The target was glutaminyl-tRNA synthetase from Polaribacter, possibly a single domain of it.

Target sequence: MKKIIILSFIALLACNQKSKVSVLEAPIACGQCMFELDSEEGCSLAVKVLDKPYFVDGFGIDDFGDAHDEKTGFCNVVRTAKIKGVIENDRFVASSIIMVD

Starting minibinder sequence: SLELVNEMAEKIKKLVENNSADEVVDIIVEELRSKYGMSEEEVEEMLFLLQVKLMDDPDPRVQEVVQAIIDYLNALN

This is the structural model for those sequences.
């Protein structure tokens, strides 16, 4: 039995249980601007997993600051995040994205 | 590492010949924990990468493992 599963009833009591935050560090940016994705118009949030880019569902391009900021905006720079989710229909369906830069 | 992801993906393709999807996942998880000393978070990361690596494999038995991996990861959340 896994340590986290052992605490399933008590996991809400925060003994050895923490919210899982991400399982993968990945490049994150505008898919069209920075990763050359072209199946959608505009500037849409995307991540790379195993060097393949995927548009993101669950979080938007402006959820982590102004996307057009010249120094930090996803339309202009590739950043790094810890991501958690699944890939469905050639999209990354995110349950968690936390910036690490 | 990418090398380990590729190695485990090839192992999965062999294991599906004689094991159910749930058995394959159990074998892989146990190996990652015992042979490679991975923490629960490292196992989860490896399983996520494996399902991404294998999601386009044409073998329906491999796709059953991919679904079992997804179910495993969802049960932990």
């Amino acid at each position: 039995m896994k340590k986290i599963i052992i605490l399933s009833f008590i996991a809400l009591l925060a003994c050895n249980q923490k919210s899982k935050v991400s399982v993968l560090e990945a490049p994150i940016a505008c898919g069209q601007c920075m990763f050359e994705l072209d199946s959608e118009e505009g500037c849409s949030l995307a991540v790379k997993v195993l060097d393949k880019p995927y548009f993101v569902d669950g979080f938007g391009i402006d959820d982590f600051g102004d996307a057009h900021d010249e120094k930090t905006g996803f339309c202009n720079v590739v950043r790094t995040a810890k991501i958690k989710g699944v890939i469905e229909n050639d999209r990354f369906v995110a349950s968690s994205i936390i910036m690490v830069d | 590492s990418l090398e380990l992801v590729n190695e485990m993906a090839e192992k999965i393709k062999k294991l599906v010949e004689n094991n159910s999807a749930d058995e394959v996942v159990d074998i892989i998880v146990e190996e990652l924990r015992s042979k490679y000393g991975m923490s629960e978070e490292e196992v989860e990361e490896m399983l996520f990468l494996l399902q991404v690596k294998l999601m386009d494999d044409p073998d329906p038995r491999v796709q059953e493992v991919v679904q079992a991996i997804i179910d495993y990861l969802n049960a932990l959340n």

All structures and outcomes described here were computed, and none has been tested experimentally.

The first mutant, E41→W, was predicted to be tolerated, scoring about level with the starting design. E41, in binder helix 3, had made no consistent contact with the target. The tryptophan only grazed target K18, and the binder shifted its pose. A large aromatic side chain helps mainly when it can be buried, which this one apparently could not. The starting design remained the reference, the best design so far and the parent of the next mutant.

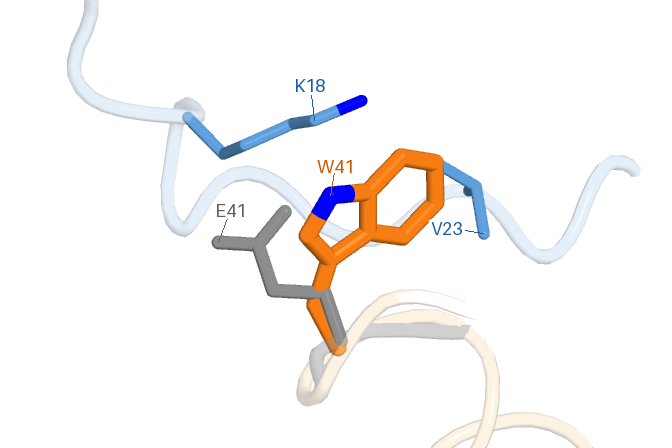
E41→W near target K18 and V23, with the old binder laid onto the new pose, the old side chain in gray, the new one in orange and target residues in blue. Each close-up shows one of several predicted models, with close polar atoms joined by dashes; the text goes by what most predictions agree on, which may be fewer bonds.

The triple mutant E40→L/E41→Q/V52→K was predicted to weaken binding. Binder E40 had only brushed target K2 and E41 had no lasting partner, but V52 had rested against a hydrophobic patch formed by target V49, L50 and I87. The mutant could not be placed on the target with confidence, so its contacts were unknown. A charged lysine on that patch was the likeliest cause, although it was not tested alone. The reference was kept.

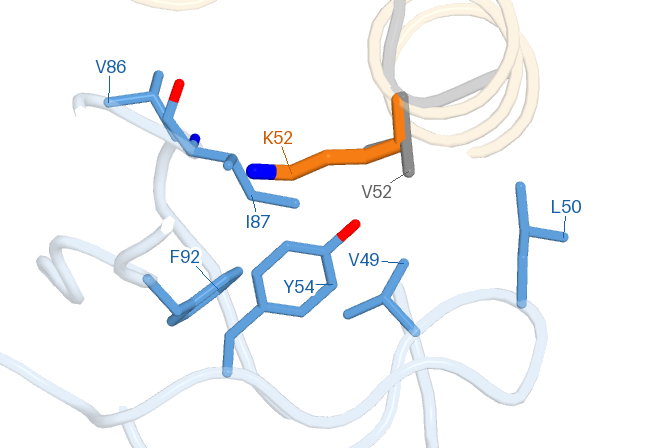
V52→K with target V49, L50, Y54, I87 and F92.

E7→K/E45→Q/L49→K also scored below the reference and was dropped. Binder E7, in helix 1, had no steady target contact. In helix 3, E45 had leaned on target L24, and L49 on target L24 and L50. No reliable binding mode emerged for the mutant. Exchanging a leucine for a lysine beside two target leucines would be expected to cost hydrophobic contact, but the effects of the three swaps could not be separated.

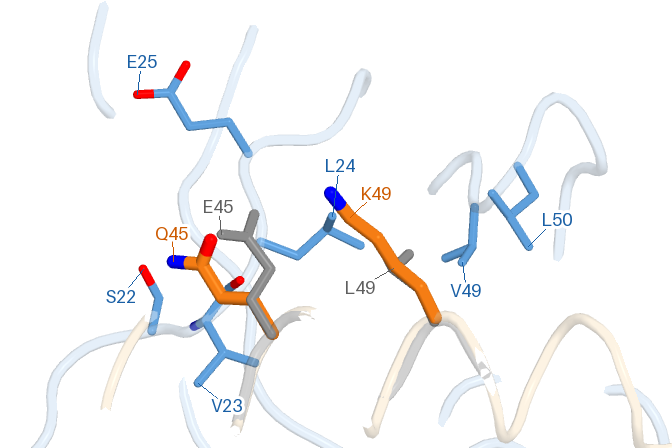
E45→Q/L49→K with target V23, L24, E25, V49 and L50.

F48→M/V52→A/M55→T was predicted to strengthen binding. All three swaps reduced side-chain bulk along helix 3, and the binder settled into a different pose. F48 had lain against target V23, L24, G85 and F92, whereas the more flexible methionine kept L24 and F92 and reached I83 and K84. The alanine at binder position 52 retained target V49 but gave up L50 and I87. M55 had pressed against target I87, while the threonine only skimmed that residue and target Y54.

New contacts appeared elsewhere. Binder Q51 formed a hydrogen bond to the backbone of target I87 and also rested against that residue, and I70 in binder helix 4 met target V86. The smaller side chains may have let the helices sit more favorably against this target strand, though no single swap could be credited. This mutant became the reference.

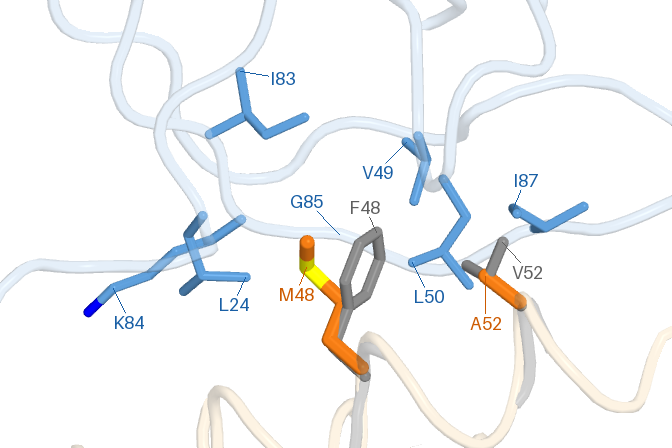
F48→M/V52→A with target L24, V49, L50, I83, K84 and I87, with the old binder laid onto the new pose.

The single swap Q51→N scored far above the new reference. Like the glutamine, the asparagine hydrogen-bonded to the backbone of target I87 and lay against that residue, and binder A52 now reached target L50 as well. Asparagine carries the same amide on a side chain one methylene shorter. It may therefore have held the bond with less conformational freedom and allowed helix 3 to sit closer, although the modest change in contacts did not fully explain so large a gain. N51 was carried forward in the reference.

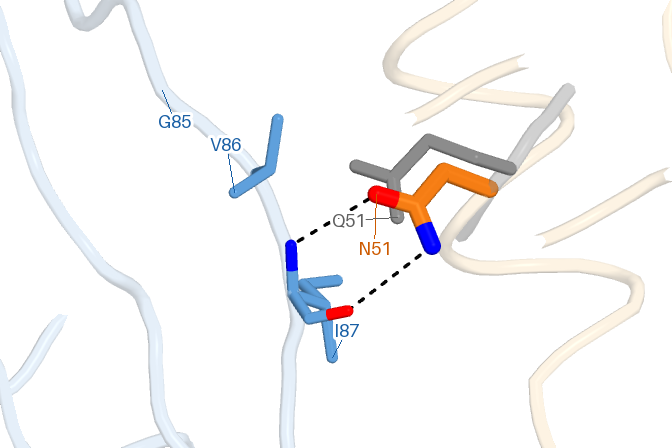
Q51→N with target G85, V86 and I87.

N74→L was predicted to be highly damaging and was not kept. Binder N74, in helix 4, had made only glancing contact with target V86. A leucine might have been expected to suit a neighboring valine, yet the mutant had no dependable position on the target. The slight original contact did not account for the loss.

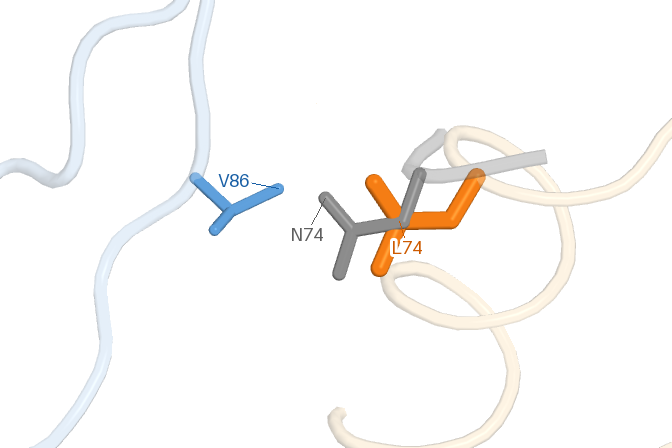
N74→L with target V86.

D56→Y was predicted to weaken binding greatly. In the reference, D56 lay in the binder loop after helix 3 and formed a salt bridge with target K52. Tyrosine removed the negative charge and put a bulky ring in its place, and the placement of the binder became uncertain. The result suggested that this site favors a small acidic partner for the lysine, and the aspartate was retained.

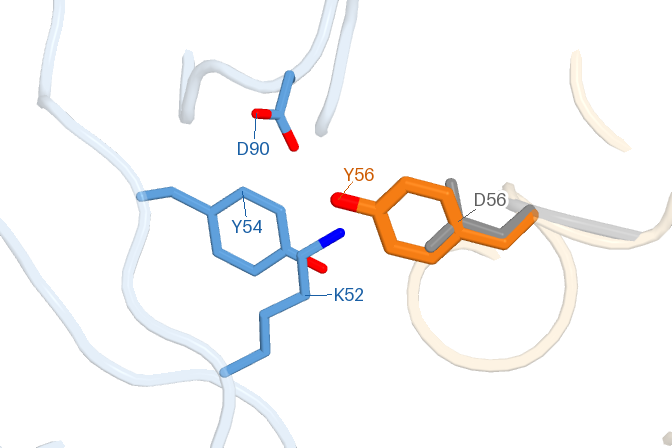
D56→Y with target K52, Y54 and D90.

E45→W/N51→P/D56→E scored far below the reference, which again stood. Binder E45 had contacted target V23 and L24, N51 had supplied the hydrogen bond to target I87, and D56 had paired with target K52. The mutant gave no trustworthy complex. Proline lacks the side-chain amide and tends to disrupt a helix, making it a plausible cause. The bulk of the tryptophan or the extra length of the glutamate could also have contributed, so the result did not establish whether glutamate could replace D56.

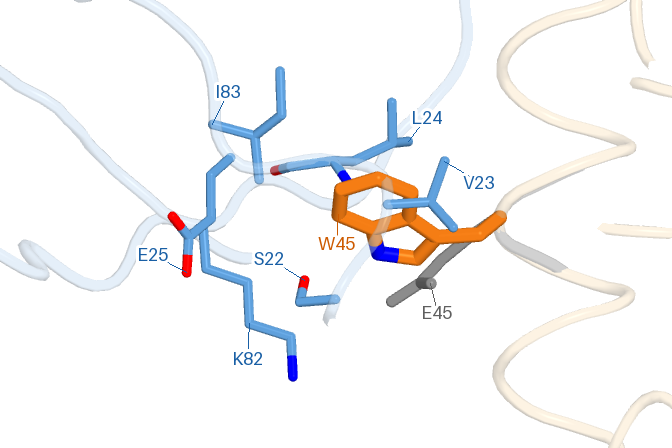
E45→W with target S22, V23, L24, E25, K82 and I83.

For L49→Q/N51→A/I70→R, the predicted effect was severely damaging. Binder L49 had nestled against target V23, L24 and L50, N51 had bonded to the target I87 backbone, and I70 had covered target V86 and E88. The swaps made two hydrophobic positions polar and removed the amide, and the mutant could not be docked convincingly. Arginine might in principle have paired with target E88, but any such benefit was not evident in this combination. None of the swaps was adopted.

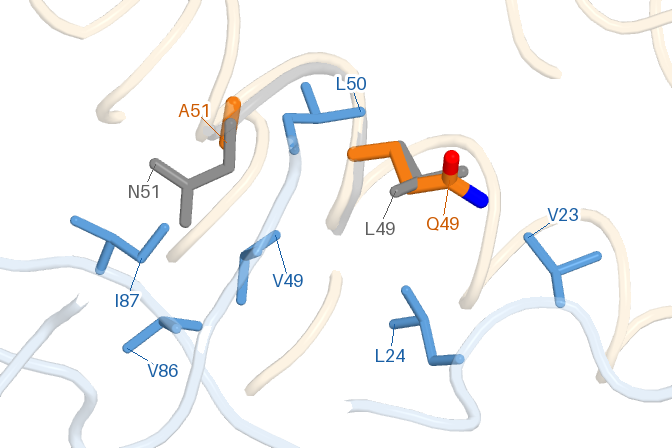
L49→Q/N51→A with target V23, L24, V49, L50, V86 and I87.

E44→N/L49→E/A52→M was predicted to weaken binding sharply and was discarded. Binder E44 had been in marginal contact with target K84, whereas L49 and A52 had together covered target V23, L24, V49 and L50. The modelled arrangement of the mutant was unreliable. Glutamate brought a charge to this nonpolar surface, and methionine may have been too long for the space that alanine occupied. Lysine, glutamine and glutamate at binder position 49 had each now appeared in a lower-scoring mutant, though always alongside other swaps.

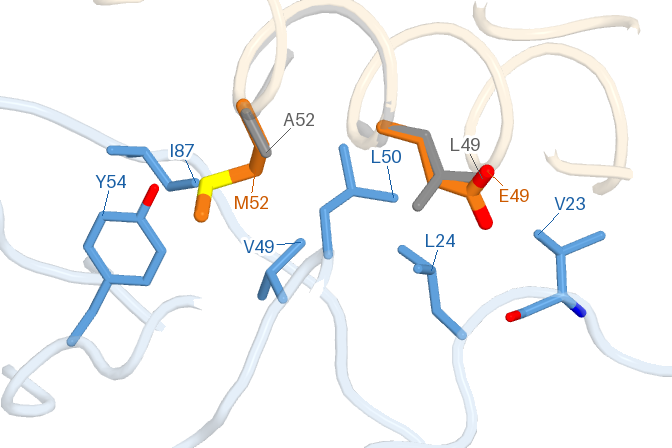
A52→M/L49→E with target V23, L24, V49, L50, Y54 and I87.

M48→F/N51→Q/A52→V, which restored three starting residues, scored far below the reference. Binder M48 had fitted against target L24, K84 and F92, N51 against target I87, and A52 against target V49 and L50. With the larger residues back, and only T55 still differing from the start, no well-defined binding mode was found. This agreed with the earlier gains and suggested that T55 alone could not support the improved interface. The reference kept M48, N51 and A52.

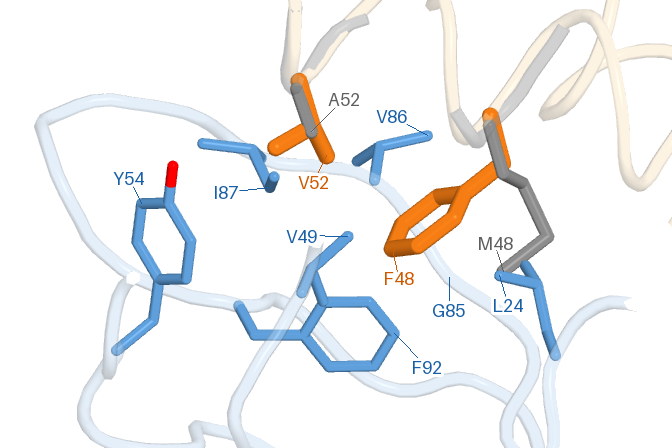
M48→F/A52→V with target L24, V49, Y54, G85, I87 and F92.

The swap Q67→W was predicted to be very damaging. Binder Q67, in helix 4, had only just reached target E88, and the tryptophan mutant could not be positioned with any certainty. A large ring may fit poorly beside that acidic side chain, but so faint a contact offered no firm explanation. The glutamine stayed.

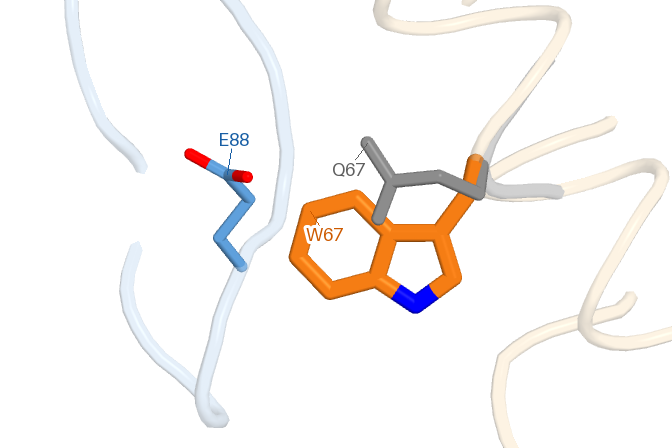
Q67→W with target E88.

With I70→T, predicted binding was much weaker. The threonine still touched target V86 and E88, as the isoleucine had, but contacts were lost in binder helix 3. N51 no longer rested against target I87, and A52 lost target L50. Threonine is branched like isoleucine but smaller and more polar, so the larger hydrophobic residue in helix 4 probably helped to keep the neighboring helix seated. The reference was unchanged.

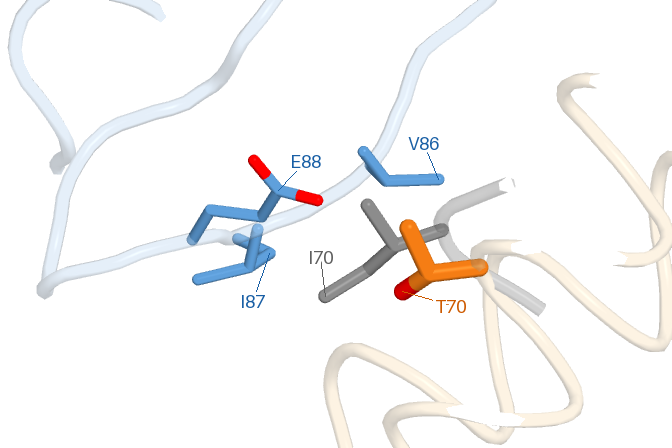
I70→T with target V86, I87 and E88.

E45→N was predicted to be tolerated, with no clear gain or loss. The glutamate had lain along target V23 and L24. The asparagine kept L24, contacted target S22 and hydrogen-bonded to the backbone of target V21 and S22. These bonds to a target loop may simply have replaced bonds to water or offset the lost V23 contact. The swap was not carried forward.

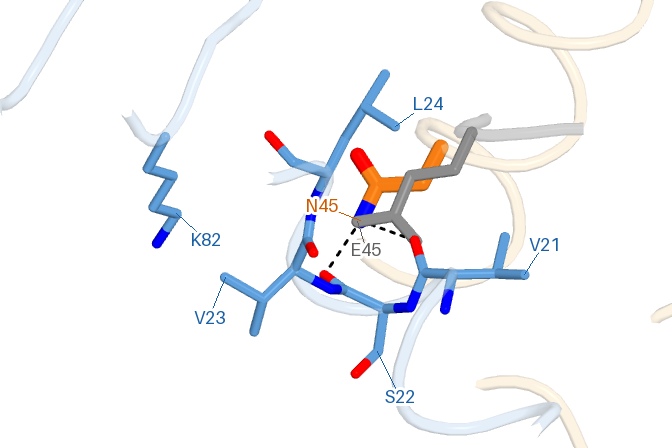
E45→N with target V21, S22, V23, L24 and K82.

M48→P scored far below the reference and was rejected. The methionine had spanned target L24, K84 and F92, and without it the location of the binder was left in doubt. Proline could not match that reach, and within helix 3 it would also remove a backbone hydrogen bond. Lost packing and a distorted helix were both plausible causes.

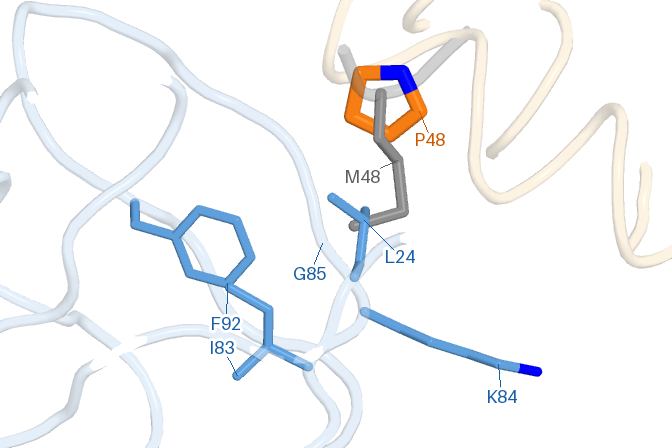
M48→P with target L24, I83, K84, G85 and F92.

E42→D scored about the same as the reference. Binder E42 had leaned against target K20, whereas the shorter aspartate made no persistent target contact. Meanwhile, binder E44 gained contact with target S22, including a hydrogen bond to its backbone. The K20 contact thus appeared either dispensable or readily compensated, and the reference was retained.

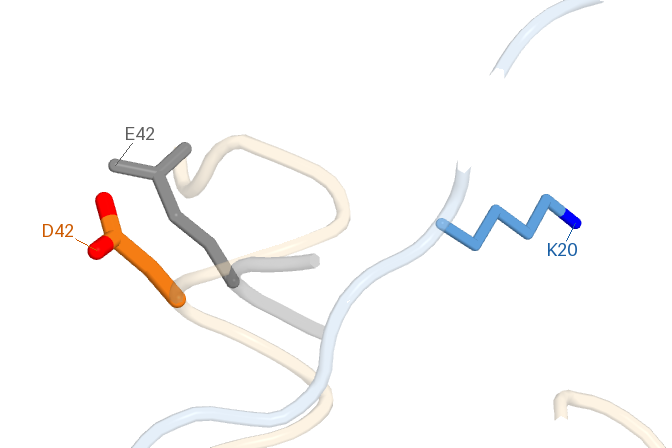
E42→D with target K20.

The best design overall was F48→M/Q51→N/V52→A/M55→T. It scored far above the starting design, and its interface was predicted with confidence.

Final sequence: SLELVNEMAEKIKKLVENNSADEVVDIIVEELRSKYGMSEEEVEEMLMLLNAKLTDDPDPRVQEVVQAIIDYLNALN

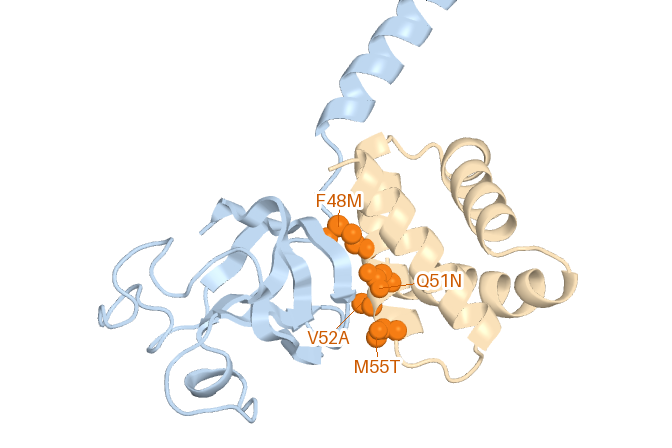
The final complex, with the target in pale blue, the binder in pale orange and the side chains that differ from the start as orange spheres.

For this target, the predictions favored a closely fitting helix 3 with hydrophobic side chains of modest size. The preferred binder residues were a flexible methionine at 48 against target L24, K84 and F92, a leucine at 49 against target V23, L24 and L50, and a small alanine at 52 against target V49 and L50. The evidence for leucine and alanine came only from combined swaps. Single swaps supported a short amide at 51 for the backbone of target I87, an aspartate at 56 for target K52, and an isoleucine at 70 against target V86 and E88. Binder K53 and L73, which contacted target L50 and V86 respectively, were never varied.

Binder positions 41, 42 and 45 accepted some changes without predicted benefit. The predictions argued against proline in helix 3, charged or polar residues at 49, larger residues at 52, tyrosine at 56 and threonine at 70. They also disfavored tryptophan at 67 and leucine at 74, even though the original polar residues there made little contact with the target.